Nanobody substitutions against a DUF4265 domain-containing protein

The surface this nanobody covers on its target, a DUF4265 domain-containing protein from Actinomycetes, is made of strands and neighboring loops, with aromatic and aliphatic side chains lying among charged ones. All structures here are generated by a model, and every effect on binding is predicted from them rather than measured.

Target sequence: MGLTKIRFHLEVDEDGWPPAESEGLWAEPLGDGRFRVDNTPWFVRGISAEDTVKAAPGADGVLWFMETLERSGHQTIRVIPRTDGPLNGDQQLVLDAFAPLGVAGEGFSQALRIVALDIDRDADLAAVKKLCIDGEADGRWHYEEGSVTSEWLAI

Starting nanobody: EVQLVESGGGVVQPGGSLRLSCAASGFSISDYVMYWYRQAAGIERELIASILSDEIIYYVDSVKGRFTISRDNSENTMYLQMNSLRAEDTGLYYCAAGNLKNFRRIEIDYWGQGTLVTVSS

This is the structural model for those sequences.
């Protein structure tokens, strides 16, 4: 069974951000218009890896996201290493910082320097969130919560 | 020294075509989101297109289907192919380079000087 691509609409603001009108995510078909998301978004909010979503083909034959059916419990965290901070904009140093916590991620675009992190259900959420906060406080990076659970928020 | 230099502007009849170039020096365009803006007389400069990669491109509605943005990283040059030009496309065309500073702001780091496009009969 192969992966298929589901496209998610993005709202582009007057300054051109984000620089795309949609983002494609790979997903595993589960039948009856249901799909399990296989990767972590760089732009989309409210979606995490392993979420179950509903999608349907539009008139163009492209599968478009309709709604989330079940959340996986994974967090989506995005990090931008600051160019004026100790990491000098280096995305690999972000990945290196989170790797000891068992957090995997992927860097996107040298222009945007985004690192998307997939925090699975087994992660030490308190330790991960502390690292996010500490790195922002000491100038290593900015981070954002792309999609997080109530447990994450309560920390 | 950082520079963005536009070229290719000129006078063209309605329905005509022009190809603008934006040559960069002092930085690599692959490290930036590259933009085309235009400014008609008496109005603010407006974004018309941006390119992050060959697969990540944005156009405002008024130019979709008529304009094509592209870049050649080996020549460190961005292009704007403008087809089916209309009188309202007349203006000063600027290239710009910016990157993401935080999750809600791309800031323009560099601007070109502009190249004039006049569409008139």
């Amino acid at each position: 069974m192969g992966l298929t691509k589901i496209r998610f609409h993005l709202e582009v603001d007057e300054d051109g951000w984000p620089p795309a009108e949609s983002e494609g995510l790979w997903a595993e078909p589960l039948g009856d218009g249901r799909f399990r998301v296989d990767n972590t978004p760089w732009f989309v909010r409210g979606i995490s890896a392993e979420d179950t979503v509903k999608a349907a083909p539009g008139a163009d034959g492209v599968l478009w996201f309709m709604e989330t059916l079940e959340r996986s419990g994974h967090q989506t965290i995005r990090v931008i290493p600051r160019t004026d901070g100790p990491l000098n904009g280096d995305q690999q140093l972000v990945l290196d910082a989170f790797a000891p916590l068992g957090v995997a991620g992927e860097g996107f675009s040298q222009a945007l320097r985004i690192v998307a992190l997939d925090i699975d259900r087994d992660a030490d959420l308190a330790a991960v969130k502390k690292l996010c906060i500490d790195g922002e406080a000491d100038g290593r990076w900015h981070y954002e919560e792309g999609s997080v659970t109530s447990e994450w928020l309560a920390i | 020294e950082v520079q963005l230099v536009e070229s290719g502007g000129g006078v063209v009849q309605p329905g005509g075509s022009l190809r603008l170039s934006c040559a960069a020096s002092g930085f690599s365009i692959s490290d930036y989101v590259m933009y085309w803006y235009r400014q008609a007389a008496g109005i603010e400069r407006e974004l018309i297109a941006s390119i992050l990669s060959d697969e990540i491109i944005y156009y405002v509605d008024s130019v979709k289907g008529r304009f094509t943005i592209s870049r050649d990283n080996s020549e460190n040059t961005m292009y704007l192919q403008m087809n089916s030009l209309r009188a309202e496309d007349t203006g000063l065309y600027y290239c710009a380079a910016g990157n993401l500073k935080n999750f809600r702001r791309i800031e323009i780091d560099y601007w070109g000087q502009g190249t004039l496009v006049t569409v008139s009969s």

Residues are numbered sequentially along each chain, not by an antibody scheme. At the start, the binder's CDR2 rests L52 and I56 against target F108 and lays Y58 against target V12 and E21, while framework K64 forms a salt bridge with that glutamate. In CDR3, binder L100 meets a hydrophobic group of target residues around W17 and I80, and binder F103 lies across the target strands carrying R78 to I80 and H142 to E144. Each round makes a substitution in the running best, which is initially the starting design.

Round 1. L52->Y changes a CDR2 leucine that sits against target F108 and L112. The variant scores below the running best, and leucine stays. No reliable bound arrangement emerges, so there are no new contacts to read. One possibility is that the rigid phenol ring is too large for the space beside these hydrophobic residues.

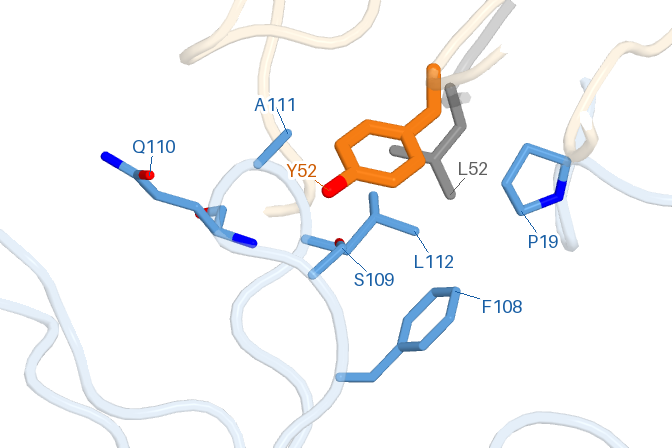
Binder L52->Y, with the old side chain in gray, the new one in orange and target residues, including P19, F108 and L112, in blue. The close-ups each come from a single predicted structure, whose polar contacts are dashed; only those that persist from model to model count as bonds in the text.

Round 2. K101->N shortens and neutralizes a CDR3 lysine that only grazes target H142. Predicted affinity is lower, so lysine is retained. The variant cannot be placed on the target with confidence, and the faint original contact does not explain the loss.

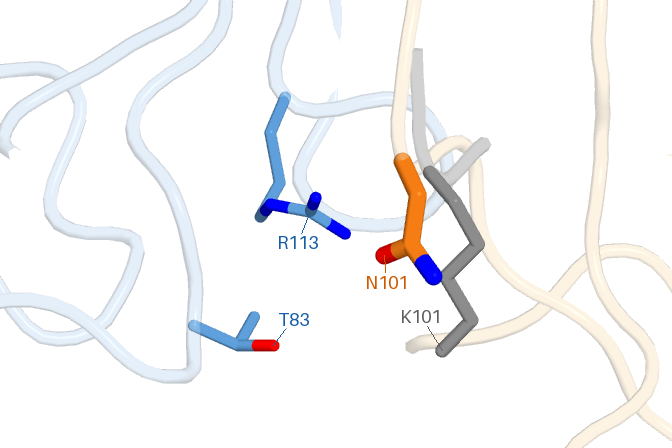
Binder K101->N beside target T83 and R113.

Round 3. N99->Y puts an aromatic ring in place of a CDR3 asparagine that lightly brushes target A111 and R113. It scores about level with the running best and is not carried forward. The tyrosine leans against target R113, as aromatic rings often do with arginine, but this added contact appears to bring little net benefit.

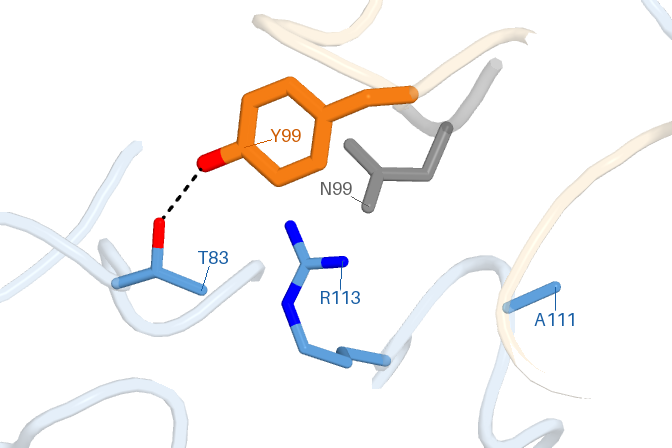
Binder N99->Y with target T83, A111 and R113.

Round 4. L52->W brings the largest side chain to the CDR2 position where leucine meets target F108 and L112. The result is lower predicted affinity, and the running best stands. As with tyrosine, the modelled complex is uncertain. Tryptophan has ample hydrophobic surface, which suggests that the difficulty is size or shape.

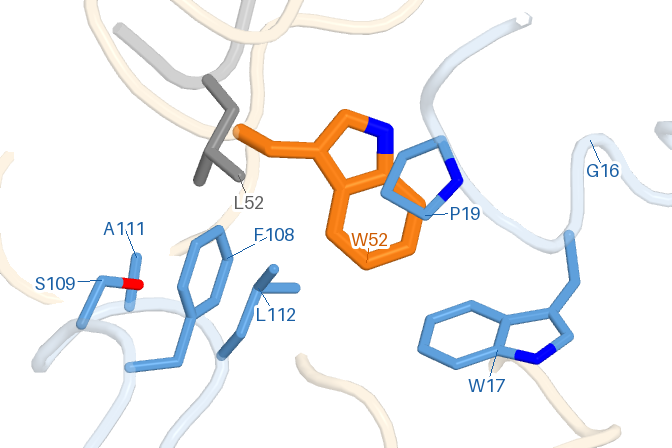
Binder L52->W among target W17, P19, F108 and L112.

Round 5. N99->K gives a long, positively charged side chain to the CDR3 position where asparagine skims target A111 and R113. This variant scores above the running best and takes its place. The lysine itself makes only marginal contact with target A111. Nearby, binder L100 gains a backbone-to-backbone hydrogen bond with that alanine and binder R104 settles against target W17, while the backbone hydrogen bond between binder F103 and target W17 is lost. The benefit probably comes from how the loop sits, since tyrosine's more direct contact did not help.

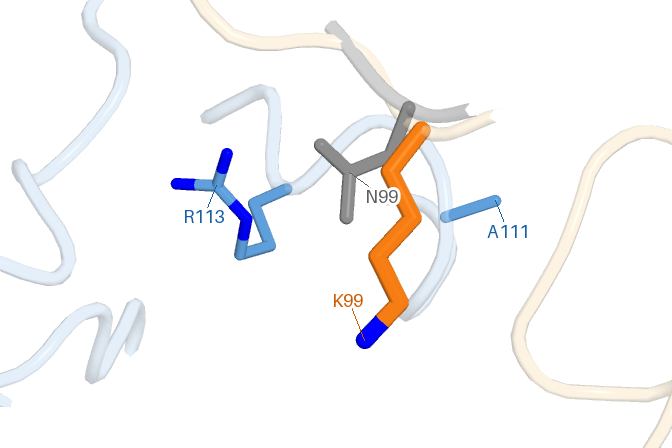
Binder N99->K next to target A111 and R113.

Round 6. N102->T exchanges one small polar residue for another where CDR3 rests on target H142. Predicted affinity is essentially unchanged, and asparagine remains. Threonine lies against the same histidine, so either side chain seems able to supply this contact.

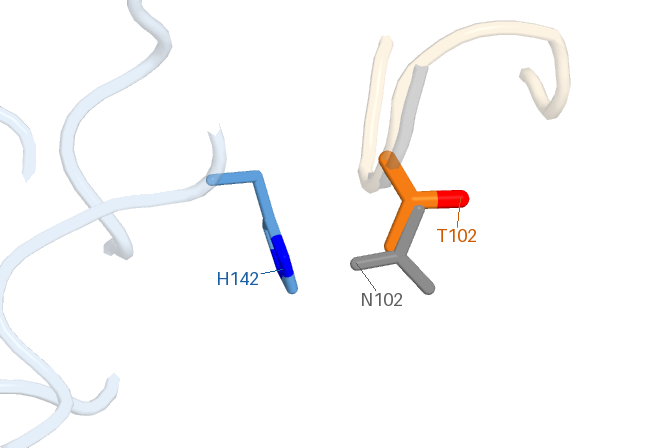
Binder N102->T alongside target H142.

Round 7. I56->Y replaces a CDR2 isoleucine that, in the running best, contacts target A20 and F108. Predicted affinity is far higher, and the tyrosine is carried forward with K99. It keeps both contacts and extends to target E23 and F43. Elsewhere, binder V33 meets target P19, binder E55 forms a salt bridge with target K5, and the backbones of binder I57 and target E21 share a hydrogen bond. The ring likely fills room beside the target's phenylalanines that isoleucine cannot reach, helping the rest of CDR2 to seat.

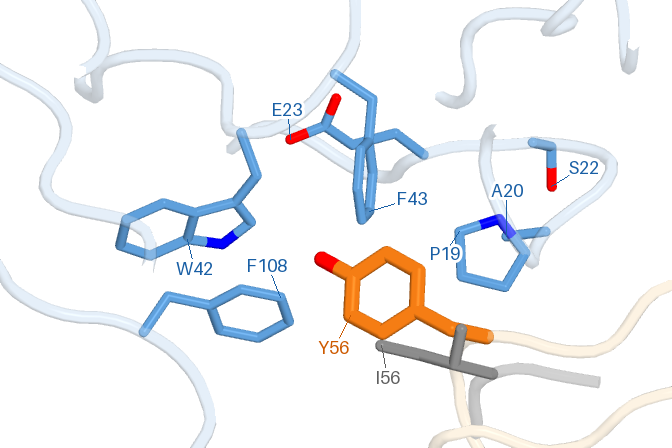
Binder I56->Y amid target A20, E23, F43 and F108.

Round 8. S50->M lengthens a CDR2 serine that just reaches target P19. The variant scores much the same as the running best, which keeps its serine. Methionine makes fuller contact with target G16 and P19, but the cost of ordering a flexible side chain may cancel that gain.

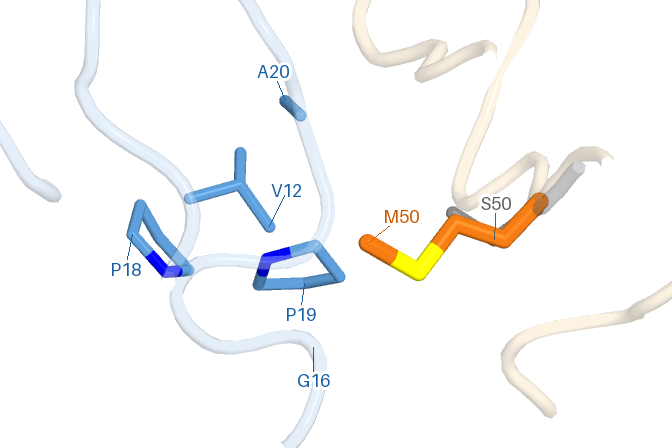
Binder S50->M near target V12, G16, P19 and A20.

Round 9. Y56->V puts a small branched residue where the CDR2 tyrosine touches target A20, E23, F43 and F108. It scores far below the running best, so tyrosine stays. Valine reaches only target A20, and binder V33 loses its contact with target P19. Together with the isoleucine comparison, this suggests that position 56 needs reach and a broad face, beyond simple hydrophobicity.

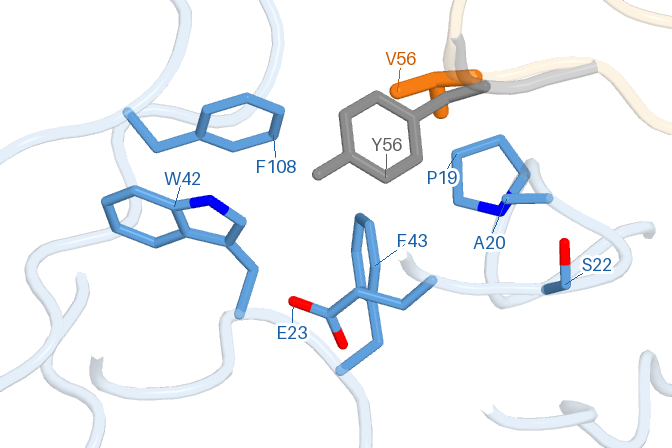
Binder Y56->V with target A20, E23, F43 and F108.

Round 10. I57->K introduces a charge at a CDR2 residue whose backbone hydrogen-bonds to the backbone of target E21. There is no clear change in predicted affinity, and isoleucine is kept. Lysine makes the same bond, which involves no side-chain atoms and probably explains the tolerance.

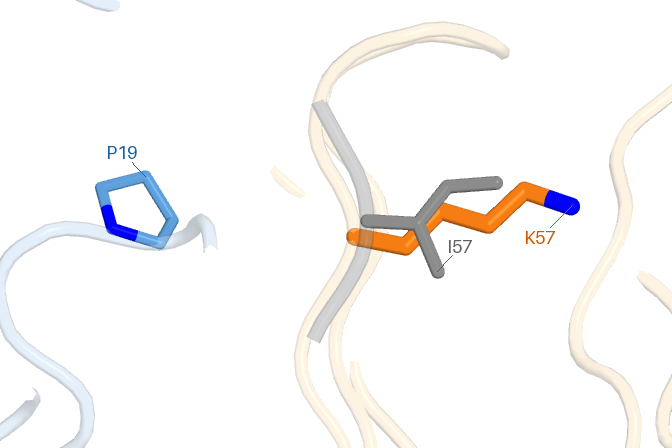
Binder I57->K near target P19.

Round 11. L52->S places a small polar side chain where the CDR2 leucine lies against target F108 and L112. Predicted affinity is much lower, and the substitution is dropped. The prediction settles on no dependable binding geometry. A reasonable inference is that serine leaves this hydrophobic patch poorly covered, so the position can be underfilled as well as overfilled.

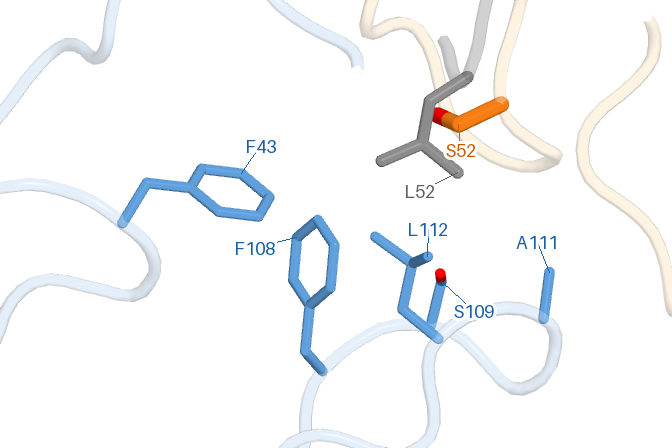
Binder L52->S beside target F43, F108 and L112.

Round 12. L52->V trims the same leucine, next to target F108 and L112, to a shorter aliphatic residue. The two designs score about alike, and leucine remains in the running best. Valine holds both contacts and adds target P19. Binder V33 also reaches target L112, and binder S50 hydrogen-bonds to the backbone of target P19. Across the variants at position 52, a branched hydrocarbon of moderate size appears to be the best fit.

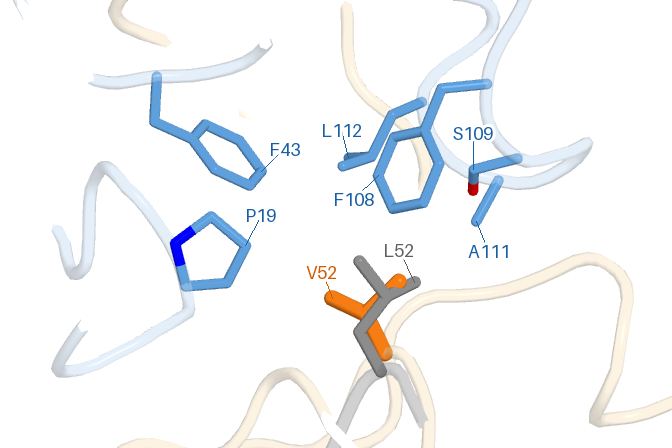
Binder L52->V among target P19, F43, F108 and L112.

Round 13. R105->N removes the charge from a CDR3 arginine in glancing contact with target D15. Predicted affinity is higher, and this becomes the running best, with Y56 and K99 retained. The asparagine has no persistent partner on the target, so the contacts do not account for the gain. An effect on loop conformation is possible, but remains a guess.

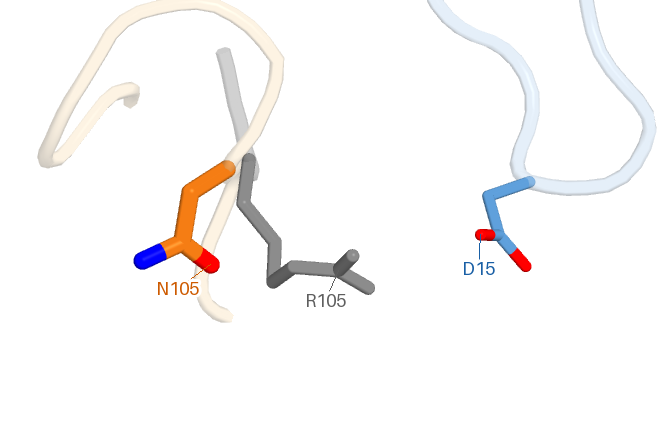
Binder R105->N and target D15.

Round 14. R104->W replaces a CDR3 arginine that rests on target W17 and sits near the like charge of target R45. The variant scores on a par with the running best and is not adopted. Tryptophan contacts target R78, V79, I80, I114, Y143 and E144, but binder F103 gives up target R78 and V79, and binder N102 leaves target H142. Binder V33 gains contact with target L112 and binder E55 a backbone hydrogen bond with target R7, while binder K99 comes near the positive target R113. The new ring seems partly to compete with its neighbor for the same surface, leaving gains and losses balanced.

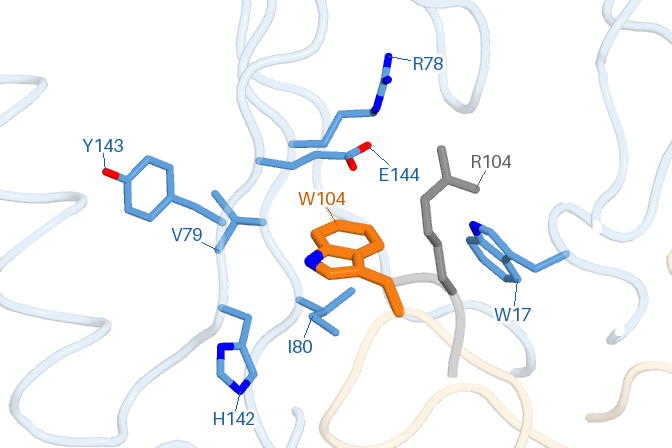
Binder R104->W with target W17, R78, I80, Y143 and E144.

Round 15. G98->Y adds a bulky ring to a CDR3 glycine that scarcely contacts target A111. This design scores far below the running best, and glycine stays. The tyrosine finds no stable target contact. Binder D31 and L100 both lose their backbone hydrogen bonds with target A111, and D31 also parts from target Q110. Binder K99 approaches the like charge of target R113, and new contacts from binder L52 to target P19 and binder I106 to target D15 do not compensate. Glycine's small size or backbone freedom probably lets CDR1 and CDR3 fit closely against this target loop.

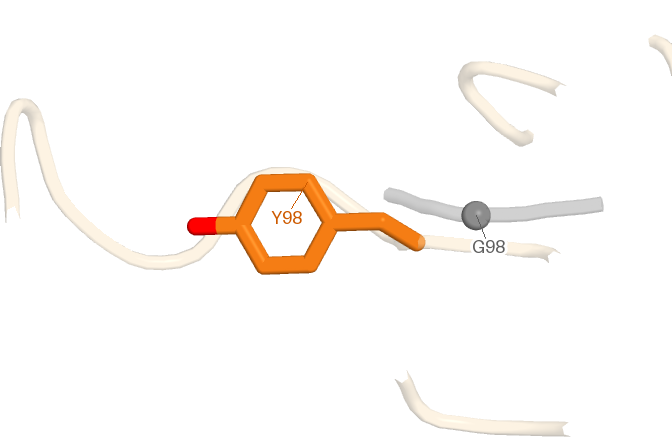
Binder G98->Y, with no target residue close enough to be drawn.

Round 16. I57->L shifts the side-chain branch at the CDR2 position that pairs with the backbone of target E21. Predicted affinity holds about steady, so isoleucine continues. The backbone bond persists, as it does with lysine, again suggesting that the side chain matters little. Binder R104 also moves away from target R45 and forms a salt bridge with target D13, without evident benefit.

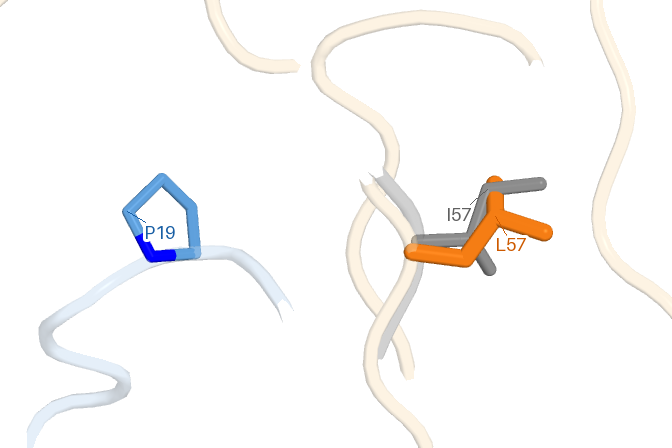
Binder I57->L near target P19.

Round 17. L100->V shortens a CDR3 leucine that nestles among target W17, I80, L112 and I114 and makes backbone hydrogen bonds with target A111 and R113. It scores neither clearly above nor below the running best, and leucine is kept. Valine no longer reaches target I114 but preserves the other contacts and both bonds, while binder R104 gains a salt bridge with target D13. The smaller residue apparently covers enough of the patch.

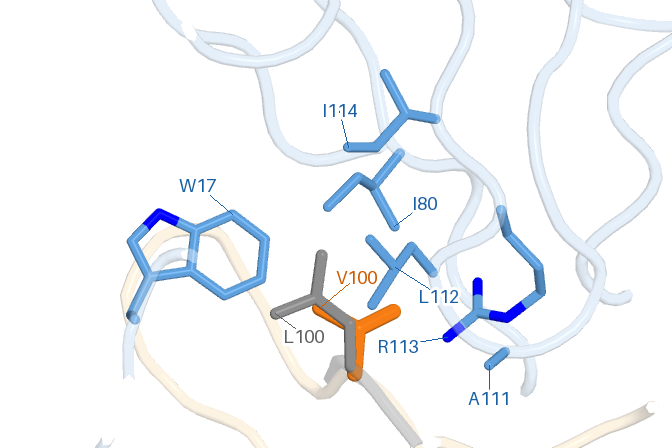
Binder L100->V amid target W17, I80, A111, L112, R113 and I114.

The best design overall carries I56->Y/N99->K/R105->N. It scores far above the start, and its interface is predicted with confidence.

Final nanobody: EVQLVESGGGVVQPGGSLRLSCAASGFSISDYVMYWYRQAAGIERELIASILSDEYIYYVDSVKGRFTISRDNSENTMYLQMNSLRAEDTGLYYCAAGKLKNFRNIEIDYWGQGTLVTVSS

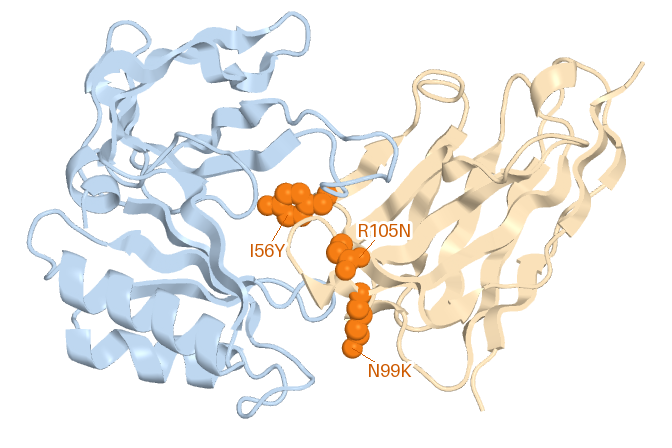
The whole final complex, with the target in pale blue, the binder in pale orange and the side chains from I56->Y/N99->K/R105->N as orange spheres.

Against this target, the predictions favor a well-fitted hydrophobic contact between CDR2 and the patch formed by target F43, F108 and L112. Binder position 56 does best with tyrosine, whose ring reaches farther than isoleucine or valine, and position 52 suits leucine or valine. In CDR3, either of those two residues serves at position 100, beside target W17 and I80. Binder F103 covers the target strands, binder Y58 lies against target V12, A20 and E21, and salt bridges join binder E55 to target K5 and R7 and binder K64 to target E21, although no substitution tests these positions.

The predictions also favor keeping the backbone hydrogen bonds from binder D31 and L100 to target A111, and from binder position 57 to target E21. Among the residues compared, the binder fares best with glycine at 98, lysine at 99 and 101, and asparagine at 105, even though these touch the target little or not at all. The binder choices to avoid are large aromatics or serine at 52, a short aliphatic residue at 56, a bulky ring at 98 and asparagine at 101. Extra contact alone, as with methionine at 50, tyrosine at 99 or tryptophan at 104, does not raise predicted affinity.